# Side-chain substitutions in a minibinder against a dihydrodipicolinate synthase family protein

The target was a dihydrodipicolinate synthase family protein from the Terrabacteria group: MENPQFICPTVTAFDNNLNIDAATNRQLWDRLITGGVDGILVAGSIGEFFALAYEQKLELIKLAAQHINGRVELLAGTGMNSLPETIKLSNAALEAGADAVALITPYYFTLGEEALFDYYAACAQAINGKILLYNFPARTGNDIGPELLRRLVDEFPNIVGIKDTVTELSHTRALIQAVRPRHPDFRFLAGFDENFYYTLLSGGNGAISGLANVYPEVTAAWVRAAREGNAATLERMQELMNHLANIYTIAPVFVPVIKEAIRQRGVALSTVCRATPTGLTAAEKDAVTALLARADELIAATDLPSTGIPALPSTDL

The starting design was a 64-residue minibinder: MRRRIERLLRDVDNFGDRDGNRWIRQALRILRRRARNPSRSGRRAIRFVLRLLEDEMRAHGIIA

Predicted starting complex, target first:
């Protein structure tokens, strides 16, 4: 598959009581869609899935499915510590209108390959819809390697893609090599923004990553440059994304940093999180300001001629 | 395997109309469909999920 994509793992907006803020979330999703993202993942890591109860996740997923209403692909993060609750939430999410569920590996104990296989086999058999696997070894202590992925994809046709959140490009490349020959439509999506272009060059499909929250129009332009084969624009976009990737190191928990960056871009968004009670320091907010100011300079410098291929209409612009 | 699933579906239906058991019925129906011609590993996975669902049903008093 040669259709590149950039999916946004959106933040979750909360009100002052830490309840889901329906109006603000709808505004954020509209901003992403208008900005040209190829899809939205709700209740991912940036969406604070690990800090939401079952009913809050289902509330968020239903709200998203109703509001997005098929304008872009909707993925729902439905992995929970309890396998019965993972099954329950996944089927509820698909019934509510999510196009697929994203299932992070178990994230408490480090498991062996056979235990991970058995876990995902149970999910695949009990869930009536499309599953994207979600690999994030730095957070979970578990890794989906190429042999495990090949076995799962060969066996379970409703496992249709993977978000691979690793720093090593060779990891994602090995997954692609193990699976692509037998499964040409399987989706390989980088979990880090800066790996988007290299993932495409390796035969992958793009990214599900957090900078689309801040600059959805830039990630959409990056997809267009990839589709058009505009090497000069791709290189300049890579420079920009390498700069913006520093957003993840400004504070110990990056979720409030992402929310602050969105706020500084002019969105009426509270930065409160369920993931941490700790707010950003003045120095951390200043670091966000400096990051965005430099990004805006780089964006202005990337005004390159298109190669003349208009954006593909999904159904019609 | 399908006989076991069908028995559990009858147990859920006989238990009555409660919000809490709709997801269990749905999961059992999915497993019934998947049990038509499973691979070896697929069959093992179905058996594992059935054990989980039976435990849920016991916890809710649907079965003994």
């Amino acid at each position: 598959m040669e259709n590149p994509q950039f999916i946004c793992p959106t933040v979750t907006a909360f009100d002052n009581n830490l309840n889901i803020d329906a109006a603000t979330n709808r505004q954020l999703w509209d901003r992403l869609i208008t900005g040209g993202v190829d899809g939205i993942l709700v209740a991912g890591s940036i969406g604070e899935f690990f800090a939401l109860a079952y009913e809050q996740k289902l509330e968020l997923i239903k709200l998203a499915a109703q509001h997005i209403n098929g304008r872009v692909e909707l993925l729902a993060g439905t992995g929970m510590n309890s396998l019965p609750e993972t099954i329950k939430l996944s089927n509820a999410a698909l019934e509510a209108g999510a196009d697929a569920v994203a299932l992070i590996t178990p994230y408490y104990f480090t498991l062996g390959e056979e235990a991970l296989f058995d876990y995902y086999a149970a999910c695949a058999q009990a869930i009536n819809g499309k599953i994207l696997l979600y690999n994030f070894p730095a957070r979970t202590g578990n890794d989906i390697g190429p042999e495990l992925l090949r076995r799962l994809v060969d066996e379970f046709p409703n496992i249709v893609g993977i978000k691979d959140t690793v720093t090593e490009l060779s990891h994602t490349r090995a997954l692609i090599q193990a699976v692509r020959p037998r499964h040409p439509d399987f989706r390989f999506l980088a979990g880090f923004d800066e790996n988007f272009y290299y993932t495409l060059l390796s035969g992958g499909n793009g990214a599900i990553s957090g900078l689309a929250n801040v600059y959805p129009e830039v990630t959409a332009a990056w997809v267009r440059a990839a589709r058009e084969g505009n090497a000069a624009t791709l290189e300049r976009m890579q420079e920009l994304m390498n700069h913006l990737a520093n957003i993840y190191t400004i504070a110990p928990v990056f979720v409030p940093v992402i929310k602050e960056a969105i706020r500084q871009r002019g969105v009426a968004l509270s930065t409160v999180c369920r993931a941490t009670p700790t707010g950003l320091t003045a120095a951390e907010k200043d670091a966000v300001t400096a990051l965005l100011a430099r990004a805006d300079e780089l964006i202005a410098a990337t005004d390159l001629p298109s190669t003349g291929i208009p954006a593909l209409p999904s159904t019609d612009l | 395997m399908r006989r076991r699933i069908e028995r559990l579906l009858r147990d859920v239906d006989n238990f009555g109309d409660r919000d809490g058991n709709r997801w269990i019925r749905q999961a059992l129906r999915i497993l019934r469909r998947r049990a038509r011609n499973p691979s070896r590993s697929g069959r093992r996975a179905i058996r594992f999920v059935l054990r989980l669902l039976e435990d849920e049903m016991r916890a809710h008093g649907i079965i003994a």

The site was a largely helical surface of the target, running from a nonpolar patch (L83, P84 and I87) across three alanines (A121, A122 and A126) to the loop residues N128 and E155. Target F117, D118 and Q125 lay along the same helix as the alanines. The binder faced this surface with helices 2 and 3. All structures and binding effects described here were computed, and none was measured in a laboratory. Each mutant was made from, and compared with, the best design so far, called the incumbent.

1. L31→Y replaced a leucine in binder helix 2 that rested against target Q125 and A126. The result was a large predicted loss, and the starting design remained the incumbent. The mutant could not be placed reliably on the target. An aromatic ring was probably too bulky for a position so close to the target helix.

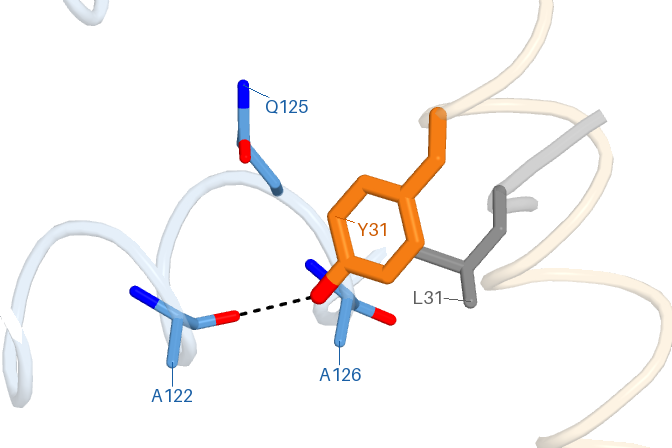
L31→Y beside target A122, Q125 and A126, with the old side chain in gray, the new one in orange and target residues in blue. Each close-up shows one of several predicted models, with close polar atoms joined by dashes; the text goes by what most predictions agree on, which may be fewer bonds.

2. A27→L/L31→F/R34→K/V49→I altered both contact helices. Binder A27 grazed target I87, L31 touched Q125 and A126, and V49 covered A122 and A126. Binder R34 lay against target Q125 and hydrogen-bonded to the backbone of A124, Q125 and I127. The mutant was predicted to bind far more weakly and was discarded. No dependable binding geometry emerged. The enlarged side chains may have crowded the interface, and lysine cannot reproduce arginine's spread of hydrogen-bond donors, but neither effect was isolated.

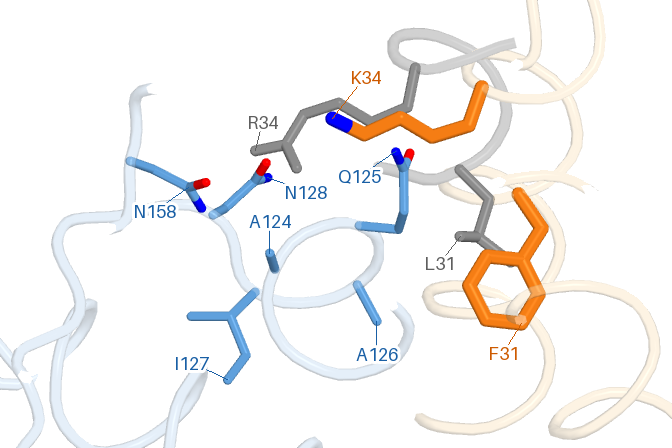
R34→K and L31→F near target A124 to N128 and N158.

3. W23→F/S41→D/G42→N/R44→Q changed a helix 2 tryptophan lying on target P84 and K88, along with the start of helix 3. There, binder S41 touched target F117, the G42 backbone hydrogen-bonded to Q125, and R44 formed a salt bridge with D118. The set was predicted to impair binding severely, so the incumbent stood. The mutant's placement was too uncertain to assign contacts. Removing a positive charge and adding a negative one near target D118 and E155 was one plausible cause.

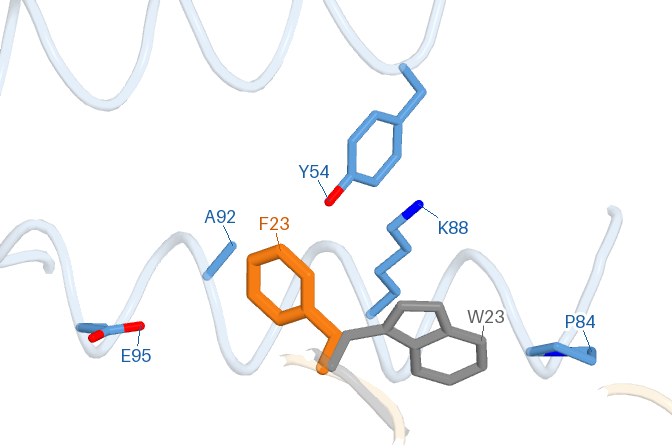
W23→F, overlaid on the incumbent's pose, with target residues including P84, K88 and E95.

4. L31→V/S41→A trimmed the binder leucine on target Q125 and A126 and removed the hydroxyl from the serine beside target F117. The modelled interaction got stronger, and this mutant became the incumbent. Binder V31 still touched target A126, A41 met both F117 and E155, and F48 gained a contact with A122. Smaller nonpolar groups may have let the helices settle more snugly, although neither substitution could be credited alone.

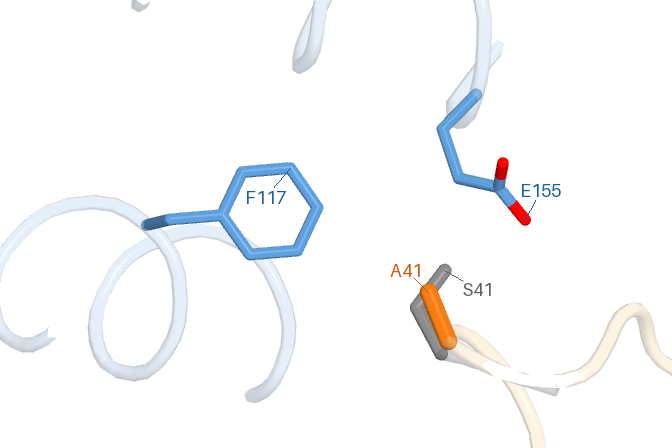
S41→A with target F117 and E155.

5. F48→I exchanged a helix 3 ring that contacted target L83 and A122 for a branched aliphatic side chain. This mutant was expected to be a stronger binder and was carried forward. Binder I48 lay against target D118, while binder L52 now reached target I87. Less bulk at position 48 probably allowed helix 3 to fit the surface better.

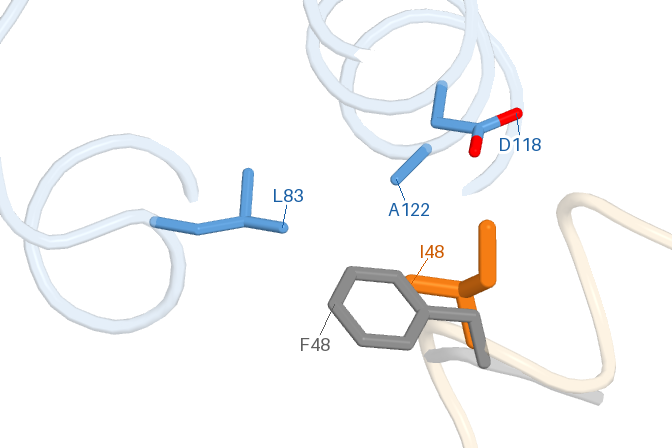
F48→I with target L83, D118 and A122.

6. W23→R/Q26→Y/R34→Q/I46→A replaced the tryptophan on target P84 and K88, a helix 2 glutamine that skimmed target N91 and E95, the arginine bonded to the target backbone, and a helix 3 isoleucine on target Q125. A large predicted loss followed, and none of the substitutions was kept. There was no trustworthy complex to inspect. Shortening both R34 and I46 may have loosened the binder's hold around target Q125, and R23 could have been repelled by target K88.

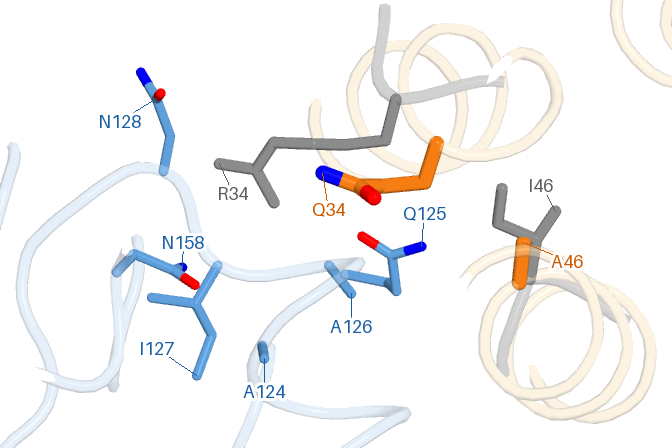
R34→Q and I46→A, superimposed on the incumbent's pose, with target A124 to N128 and N158.

7. I30→L/I46→V changed two binder isoleucines, the first in helix 2 against target A126, I127 and N128, the second against target Q125. The mutant was expected to be a much weaker binder and was set aside. Binder L30 kept the same partners, but V46 only brushed target Q125. Binder V31 lost target A126 and R33 lost its hydrogen bond to N128, although the G42 backbone gained one to E155. Small changes in shape had apparently disturbed the seating of neighbouring residues.

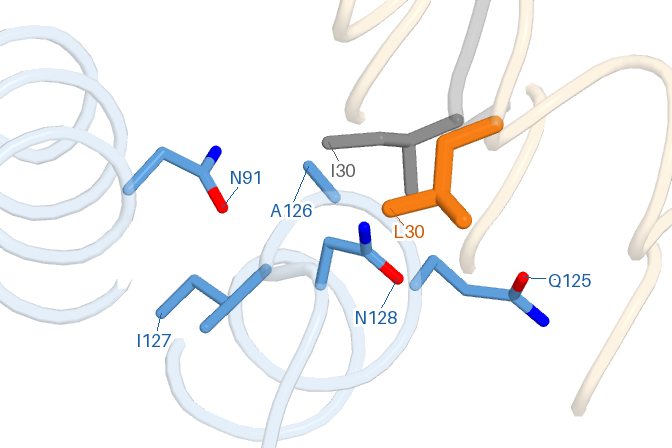
I30→L with target N91 and Q125 to N128.

8. A41→Y/G42→Y put tyrosines early in helix 3, where the alanine touched target F117 and E155 and the glycine backbone bonded to target Q125. The modelled interaction got much weaker, leaving the incumbent in place. Binder Y41 retained both partners, while Y42 gave up target Q125 for hydrogen bonds to E155 and contact with F156. Farther away, binder I30 lost target I127 and L52 lost I87. The rings may have made their local contacts at the cost of shifting the whole binder.

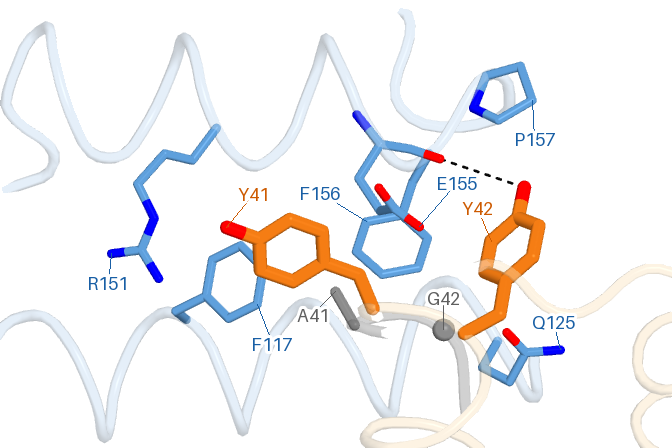
G42→Y and A41→Y with target residues including F117, Q125, E155 and F156.

9. S39→T added a methyl group to the binder loop serine that hydrogen-bonded to target E155. Predicted binding was essentially unchanged, and serine was retained. The threonine kept the bond and also rested against target E155, suggesting that the hydroxyl common to both residues did the useful work.

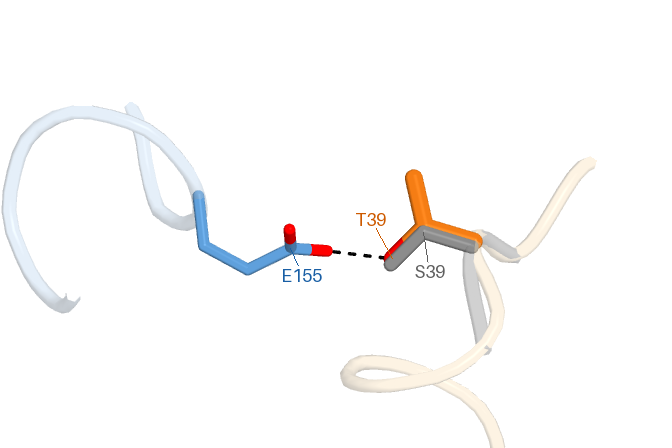
S39→T beside target E155.

10. V12→L/D13→E/A27→V/R43→A changed two residues in helix 1 and one in helix 3, all without a persistent target contact, plus the helix 2 alanine that grazed target I87. The mutant was predicted to bind more tightly and took over as incumbent with all four substitutions. Binder V27 nestled against target I87 and A126, while the other three still had no stable partner. Binder I30 lost target I127, and V31 lost A126. Valine plausibly filled a small gap, though its effect was not isolated. The longer leucine in mutant 2 may have overfilled that gap or been undone by the accompanying substitutions.

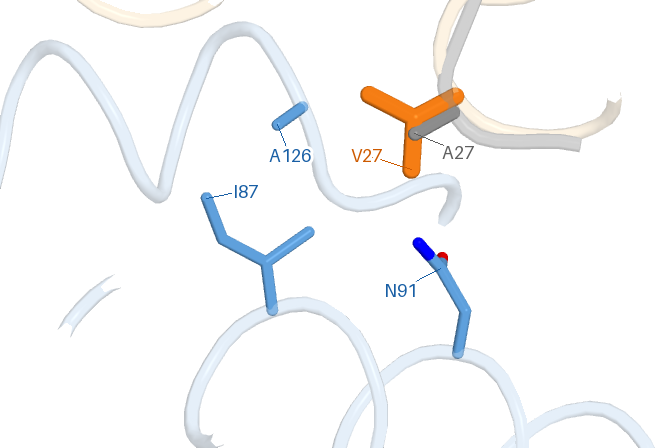
A27→V with target I87, N91 and A126.

11. R40→P replaced an arginine at the start of helix 3 that had no lasting contact with the target. The modelled interaction stayed about the same, and the substitution was not adopted. Proline likewise found no partner. It was probably tolerated because the first turn of a helix does not need the backbone NH that proline lacks.

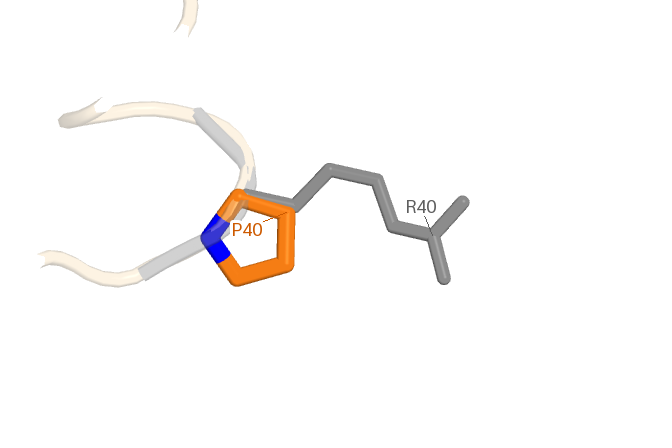
R40→P, with no target residue near enough to be drawn.

12. H60→N changed a histidine late in helix 3 that did not consistently touch the target. There was no appreciable predicted gain or loss, so histidine stayed. Asparagine also made no regular contact, as would be expected of a position outside the interface.

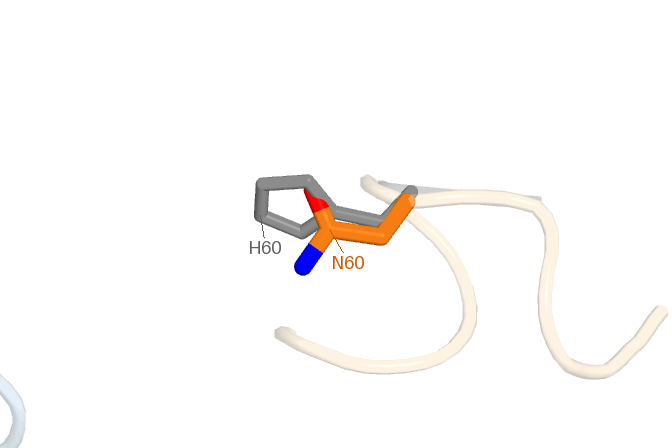
H60→N, with no target residue within drawing range.

13. R33→W/A45→L/I46→E/L52→F replaced the helix 2 arginine hydrogen-bonded to target N128 and three residues of helix 3. Binder A45 sat on target A121 and Q125, I46 on Q125, and L52 on L83 and P84. Together they were predicted to impair binding greatly, and the incumbent was retained. No convincing arrangement of the two proteins was found. Extra bulk, a lost hydrogen bond and a charge at a packing position were all possible contributors.

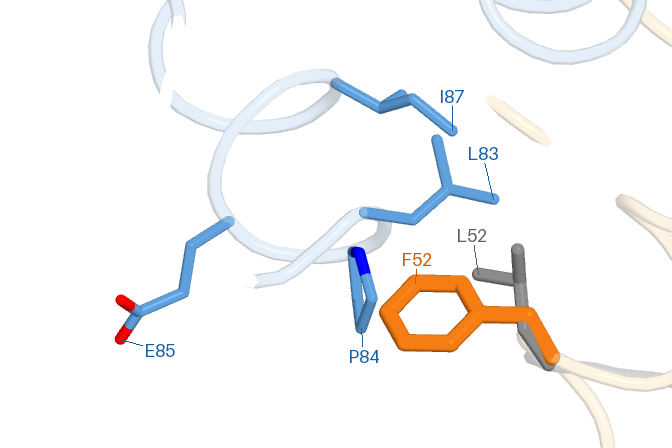
L52→F, overlaid on the incumbent's pose, with target L83, P84, E85 and I87.

14. A41→N/A45→I enlarged two helix 3 alanines, one touching target F117 and E155, the other target A121 and Q125. The mutant was predicted to bind much more weakly and was dropped. Binder N41 hydrogen-bonded to target E155 but left F117, and I45 added D118 to its partners. Meanwhile, binder G42 and I46 both lost target Q125, and I48 lost a contact with A122. The larger side chains probably propped helix 3 away from the target.

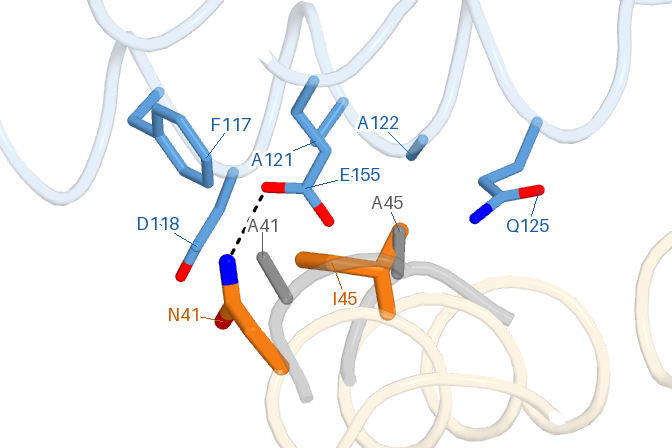
A45→I and A41→N with target F117, D118, A121, A122, Q125 and E155.

The best design was mutant 10, which carried V12→L/D13→E/A27→V/L31→V/S41→A/R43→A/F48→I. Its interface was modelled with confidence, and it was predicted to bind far more tightly than the starting design.

Its sequence was: MRRRIERLLRDLENFGDRDGNRWIRQVLRIVRRRARNPSRAGARAIRIVLRLLEDEMRAHGIIA

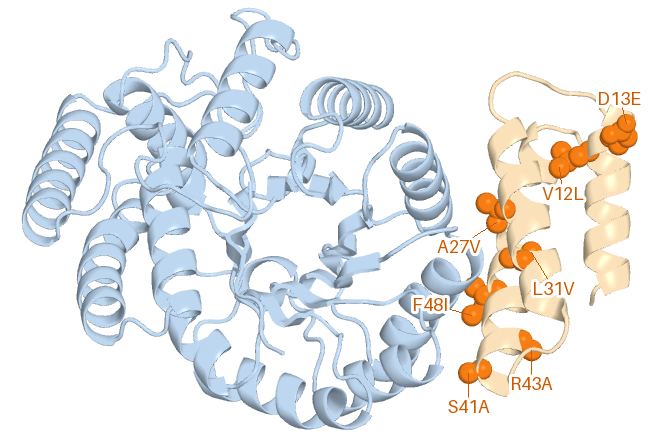
The final complex, with the target in pale blue, the binder in pale orange and side chains that differ from the start as orange spheres.

Against this target, the predictions favored compact nonpolar side chains on the binder's contact face: valine at 27 and 31, alanine at 41 and 45, and isoleucine rather than phenylalanine at 48. Only the gain at 48 was traced to a single substitution. Binder I30, I46 and V49 completed the packing around target A122, Q125 and A126, while binder W23, L52 and E56 covered the end of the site at target L83, P84 and K88.

The favored design surrounded this packing with polar contacts. Binder R34 hydrogen-bonded to the target backbone, R33 to N128, the G42 backbone to Q125, and S39 to E155, a role that threonine filled about equally well. Binder R22 and R44 formed salt bridges with target E95 and D118, respectively.

The predictions argued against aromatic residues at binder position 31. Less directly, because the substitutions came in groups, they also argued against enlarging A41, G42 or A45 and against replacing R34 or I46. They favored keeping the hold around target Q125 over adding new contacts at its expense.